Shaping an antibody Fv against a DUF2470 domain

The starting design was an antibody Fv placed against a DUF2470 domain-containing protein from Microbacteriaceae. All structures and binding effects here are model predictions and should not be taken as experimental findings.

Target: MTAFEPDVVAAILSHMNNDHPDDNLVIVRAFGAPDAERAAMVDLDTVGGTWTAWLVPEDETVQVVIPWPAGTIATRGEVRREIVALYDAASSALGLPARDHVG

Starting design: VH: EVQLVESGGDLVKPGGSLKLSCAASGFTFNMYIMSWVRQTPDKRLEWVATIAGFGGNTYYPDTVKGRFTISRDNAKNTLYLQMSSLKSEDTAMYYCTRLGGGGGSGNQNSMYWGQGTSVTVSS VL: NIMMTQSPSSLAVSAGEKVTMNCKSSQSLYFKPYNIDMLAWYQQKPGQSPKLLIYWASNRASGVPDRFTGSGSGTDFTLTISSVQTEDLAVYYCHQYVRLSSFTFGGGTKLEIK

Numbering runs sequentially along each chain. Binder residues are marked heavy or light, and all others belong to the target.

The Fv straddled two target helices and the loop after each. CDR-H2 covered Phe31 and Gly32 at the end of one helix, while CDR-H3 made backbone hydrogen bonds to Ser92 and Ala93 on the other. CDR-L1 and CDR-L2 gathered around Leu96 and Pro97, and CDR-L3 met Arg29 and Asp35.

1. The first candidate was heavy Y32H + light R99Y. Heavy Tyr32 grazed Ser92, and light Arg99 formed a salt bridge with Asp35. Predicted binding roughly matched that of the starting design, which was kept. The histidine also grazed Ser92, while the new tyrosine lay against Arg29, Asp35 and Glu37 and hydrogen-bonded to Glu37, perhaps offsetting the lost charge pair.

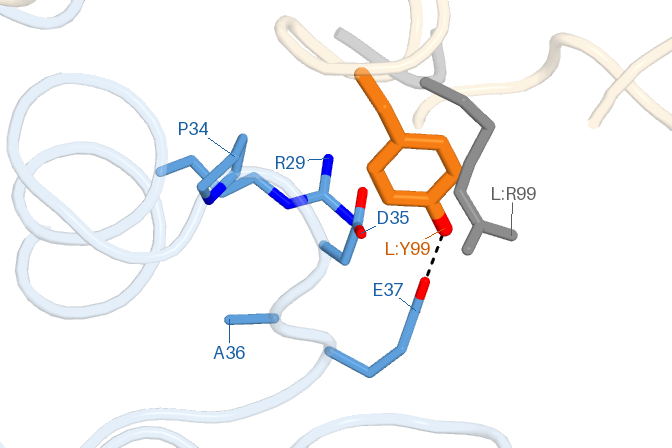
Light R99Y near Arg29, Asp35 and Glu37, with the old side chain gray, the new one orange and target residues blue. Only one of the repeated predictions is pictured each time, with dashes for its possible hydrogen bonds; only those that persist from model to model count as bonds in the text.

2. Light Y34F + V98P changed a tyrosine that touched Val26, Leu96 and Pro97 and hydrogen-bonded to Tyr87, and a valine whose backbone bonded to Arg29. According to the model, the pair decreased binding, and the Fv could not be placed reliably. Phenylalanine lacks the hydroxyl for Tyr87 and proline constrains the backbone, so either could be responsible.

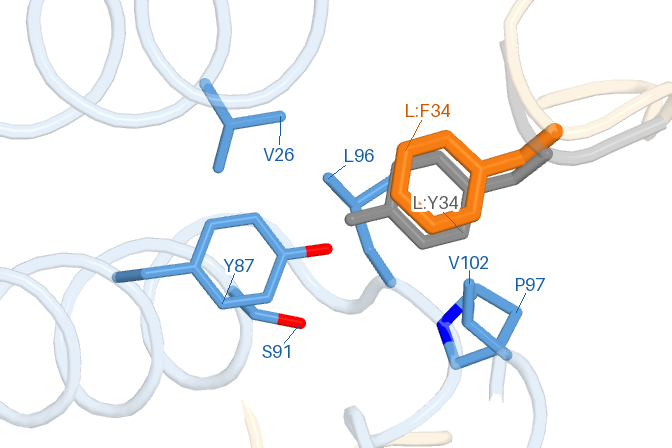
Light Y34F beside Val26, Tyr87, Leu96 and Pro97.

3. Heavy A52L + G102T replaced an alanine that brushed Phe31 and a glycine that brushed Ser92. The pair was predicted to be beneficial and became the working design. Heavy Leu52 reached Gly32 and Pro34, whereas heavy Thr102 made no lasting contact. Elsewhere, heavy Tyr32 gained a hydrogen bond to Ser92, and light Ser101 left Pro34. Better hydrophobic cover of the loop is plausible, though neither change was tested alone.

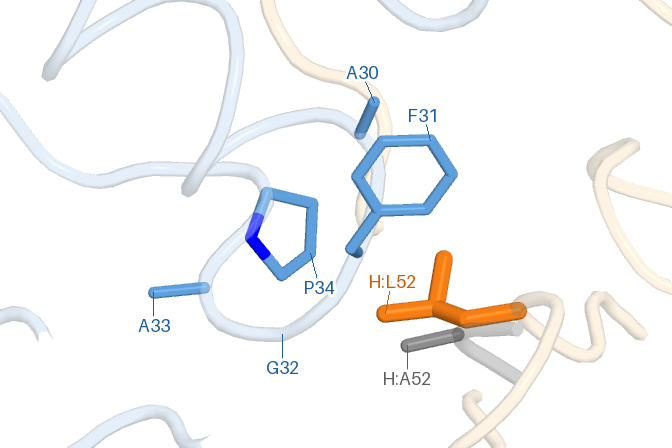
Heavy A52L beside Phe31, Gly32 and Pro34.

4. Heavy Y59G + light I36W altered residues resting on Pro34 and Pro97, respectively. Predicted affinity fell sharply, and no dependable pose emerged. Stripping a ring from one proline may have cost packing, and tryptophan may have crowded the other.

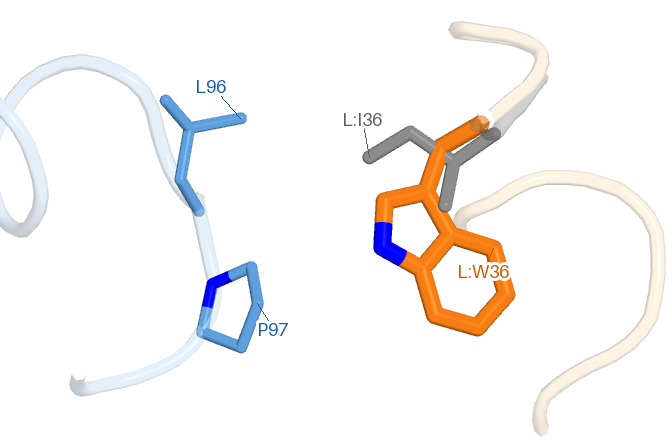
Light I36W next to Leu96 and Pro97.

5. Light Y34I + M38F changed the tyrosine bonded to Tyr87 and a methionine lying against Leu96. This was a large predicted regression, with the placement uncertain. Isoleucine has neither ring nor hydroxyl, and a rigid phenylalanine may fit less readily than flexible methionine.

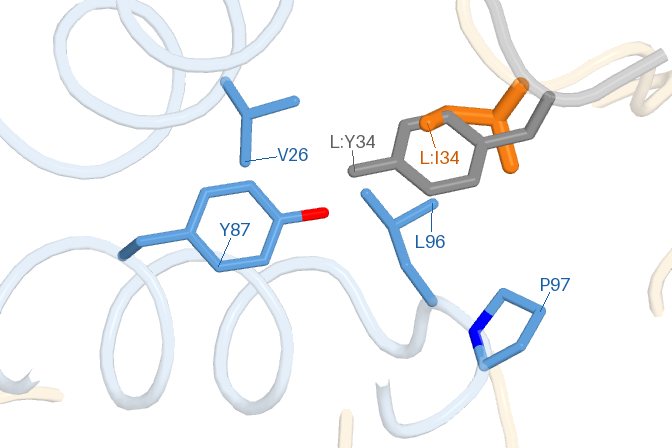
Light Y34I among Val26, Tyr87, Leu96 and Pro97.

6. Heavy G100S added a side chain where CDR-H3 skimmed Ser92, Ala93 and Gly95. Modelled binding strength seemed lower than for the working design. The serine only skimmed Ser92, Leu94 and Gly95, so the contacts leave the loss unexplained. The loop may need glycine's flexibility.

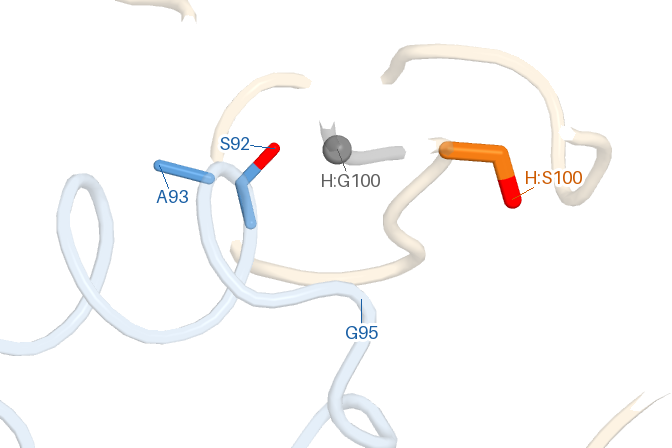
Heavy G100S near Ser92, Ala93 and Gly95.

7. Heavy N57L + light S101G replaced two hydrogen-bonding residues, the asparagine bonded to the Gly32 backbone and the serine to Asp35. The predicted interaction was weaker than the working design's. The leucine leaned on Gly32, and the glycine hardly reached Pro34 or Asp35. Leaving the carboxylate without its hydroxyl partner may have mattered, as may putting a nonpolar group against polar backbone.

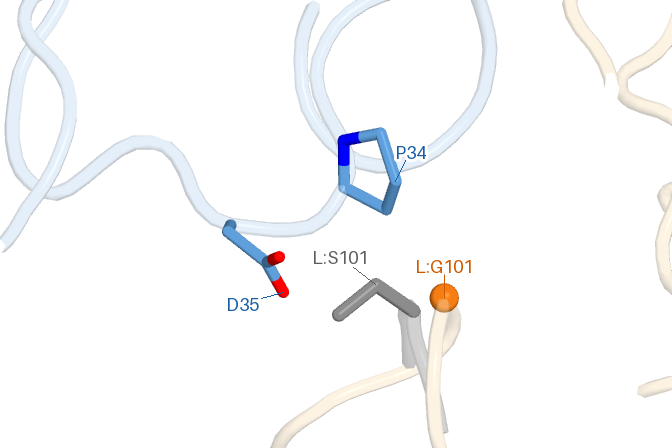
Light S101G beside Pro34 and Asp35.

8. Heavy L52A + N57V reverted the leucine covering Gly32 and Pro34 and replaced the asparagine bonded to Gly32. In the model, binding decreased greatly and the pose became unreliable. The starting design had docked with that alanine, so the branched valine, alone or together with the lost cover, may have disturbed CDR-H2.

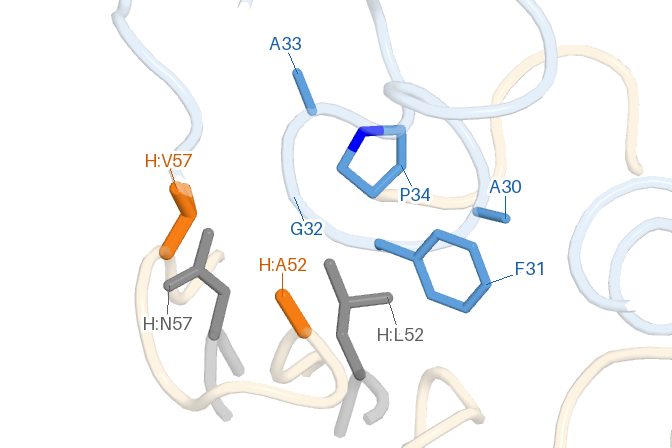
Heavy L52A + N57V along Phe31, Gly32 and Pro34.

9. Light L100Y enlarged a CDR-L3 leucine that sat against Leu94. It was predicted to be detrimental. The tyrosine touched Arg29, Pro34 and Leu94 and bonded to the Arg29 backbone, and light Ser101 regained Pro34. However, light Val98 lost its backbone bond to Arg29, suggesting that the ring won its contacts by shifting the loop.

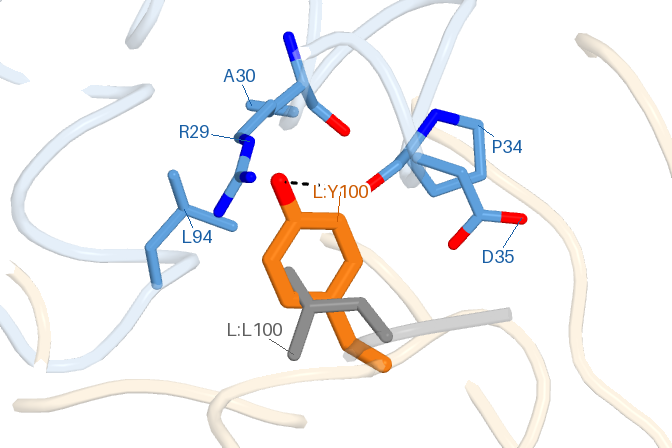
Light L100Y among Arg29, Pro34 and Leu94.

10. Heavy F54L + light V98Y changed a phenylalanine touching Phe31, Ile66 and Pro67 and the valine whose backbone held Arg29. Predicted affinity rose, and both changes entered the working design. The leucine stayed on Phe31, while the tyrosine kept the backbone bond and added a hydrogen bond to Glu37. Heavy Tyr32 also settled against Ser92, and heavy Tyr59 bonded to the Gly32 backbone. The reach to Glu37 may have helped, but the two effects cannot be separated.

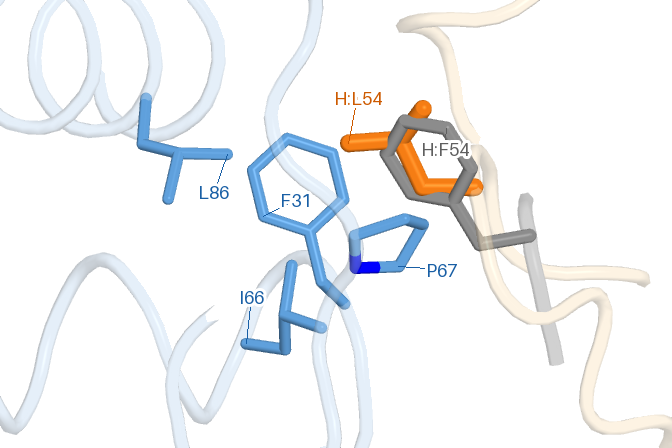
Heavy F54L beside Phe31, Ile66 and Pro67.

11. Heavy G101I replaced a glycine paired backbone to backbone with Ser92. The computed result was a regression from the working design. Isoleucine kept that pairing, made another bond to Ser92 and touched Gly95. The contacts do not account for the loss, though a branched residue might strain this glycine-rich loop.

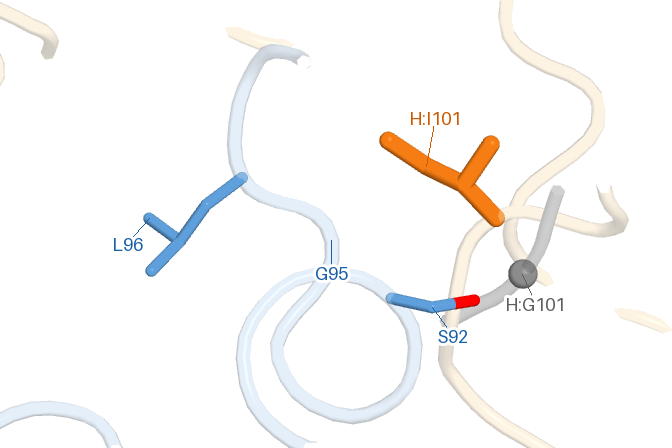
Heavy G101I near Ser92 and Gly95.

12. Light Y97T + Y98D removed two tyrosines, the first grazing Leu94 and the second bonded to Arg29 and Glu37. Predicted binding strength came out lower. The threonine had no stable contact, and the aspartate formed a salt bridge with Arg29 but lost the Glu37 bond. Heavy Leu54 also left Phe31, and heavy Tyr59 lost its bond to Gly32. An acid near Glu37 may be unwelcome, or the rings may have supported CDR-L3.

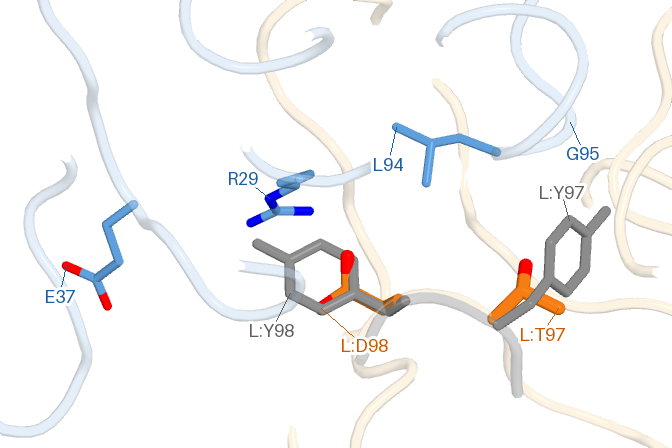
Light Y97T + Y98D near Arg29, Glu37 and Leu94.

13. Heavy G55T changed a CDR-H2 glycine that had no consistent target contact. The modelled interaction was stronger, and the change was carried forward. The threonine hydrogen-bonded to the Phe31 backbone and nestled against Phe31 and Ile66. Its hydroxyl and methyl probably suit a spot where exposed backbone adjoins hydrophobic side chains.

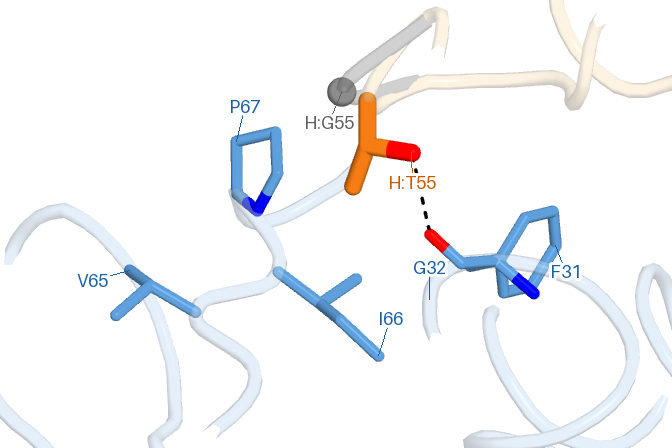
Heavy G55T beside Phe31 and Ile66.

14. Heavy N57S shortened the asparagine bonded to the Gly32 backbone. According to the model, binding was about the same, and the asparagine stayed. Serine made no persistent contact, so that bond appeared dispensable here. The earlier losses with leucine and valine may therefore have reflected their nonpolar bulk or their accompanying changes.

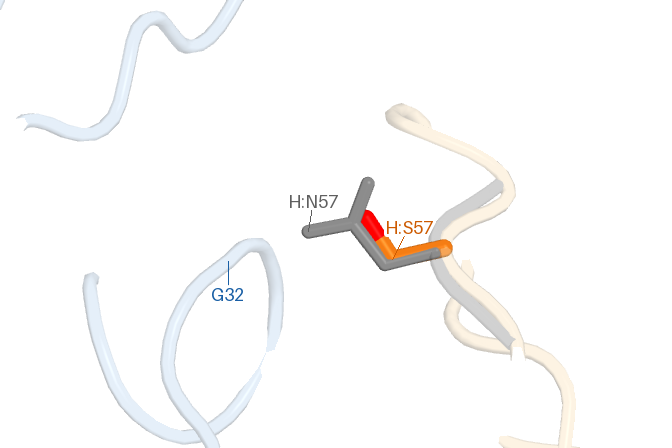
Heavy N57S near Gly32.

15. Heavy M31Q + light P33L replaced a methionine spanning Phe31, Pro69 and Ala89 and a proline against Asp22. The pair was predicted to harm binding. Glutamine retained only Ala89, while leucine still touched Asp22. Light Phe31 lost Leu25 and Arg29, and light Trp56 lost Gly95. A polar amide may suit the methionine's hydrophobic patch poorly, though the leucine could also have shifted CDR-L1.

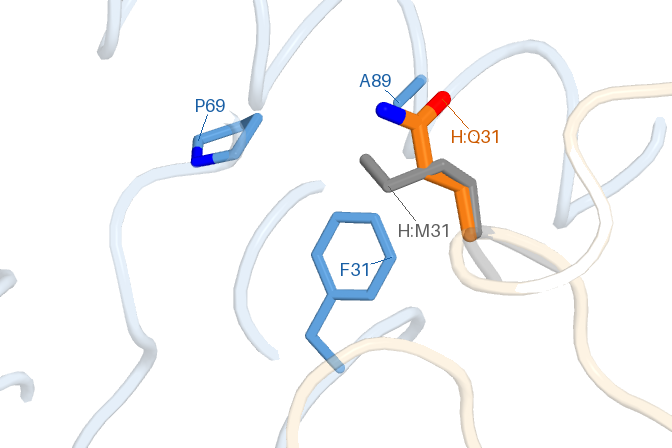
Heavy M31Q among Phe31, Pro69 and Ala89.

16. Light P33N changed that same proline beside Asp22. Predicted affinity stayed roughly where it was, and the proline was retained. The asparagine kept the contact and hydrogen-bonded to Asp22, and heavy Gly101 gained a bond to Ser92. These bonds may simply have replaced ones to water.

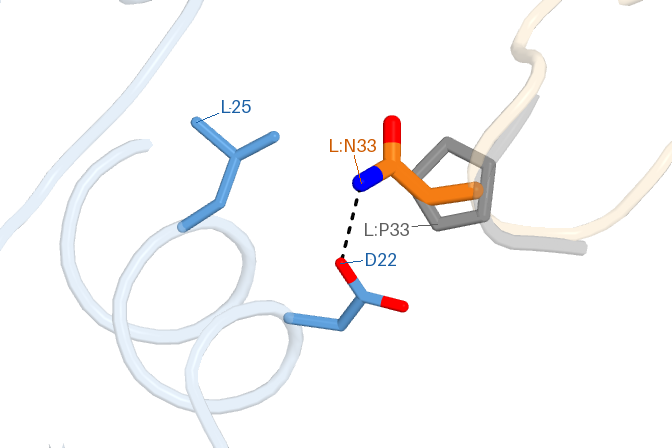
Light P33N beside Asp22 and Leu25.

17. Heavy G53I replaced a CDR-H2 glycine lightly touching Ala30 and Phe31. The model showed a large regression. Isoleucine pressed on Phe31, heavy Ile33 reached Ala93 and heavy Asn109 reached Gly95. However, heavy Met31 lost Phe31 and Pro69, and heavy Tyr32 lost its bond to Ser92. The added bulk probably pushed CDR-H1 out of place.

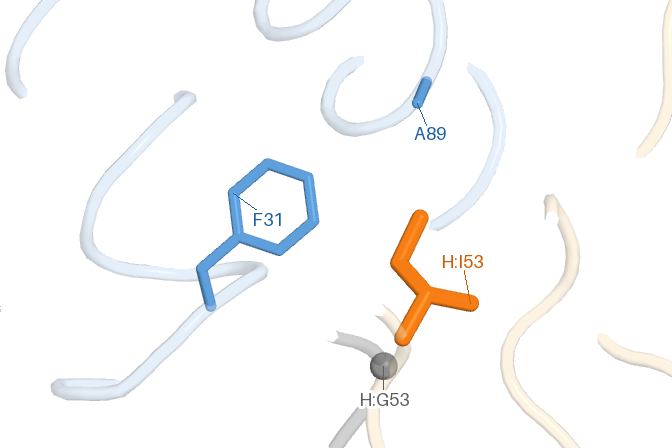
Heavy G53I near Phe31 and Ala89.

The best design was candidate 13, carrying heavy A52L + F54L + G55T + G102T and light V98Y. It was predicted to bind far better than the start, with a confidently modelled interface.

Final design: VH: EVQLVESGGDLVKPGGSLKLSCAASGFTFNMYIMSWVRQTPDKRLEWVATILGLTGNTYYPDTVKGRFTISRDNAKNTLYLQMSSLKSEDTAMYYCTRLGGTGGSGNQNSMYWGQGTSVTVSS VL: NIMMTQSPSSLAVSAGEKVTMNCKSSQSLYFKPYNIDMLAWYQQKPGQSPKLLIYWASNRASGVPDRFTGSGSGTDFTLTISSVQTEDLAVYYCHQYYRLSSFTFGGGTKLEIK

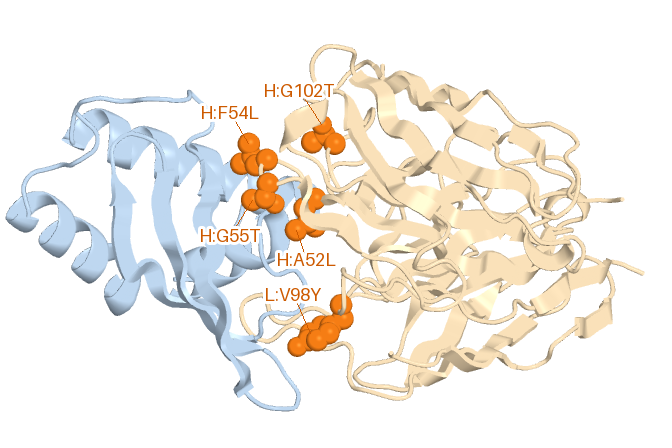
The whole final complex, with the target pale blue, the binder pale orange and side chains differing from the start as orange spheres.

The predictions favor hydrophobic cover around the target's Phe31 and Pro34, from heavy Met31, Leu52, Leu54 and Tyr59, with heavy Thr55 satisfying the Phe31 backbone. They favor retaining light Tyr34, Met38 and Trp56 around Leu96 and Pro97, including the hydroxyl that meets Tyr87. Along Arg29, Asp35 and Glu37, they favor hydrogen-bonding partners such as light Tyr98 and Ser101, with a compact leucine at light 100 against Leu94. Heavy 57 and light 33 tolerated small polar replacements.

The models argue against replacing the glycines at heavy 53, 100 and 101, and more tentatively against nonpolar residues at heavy 57 or an acid at light 98. New contacts often brought no predicted gain, particularly when neighboring residues lost theirs.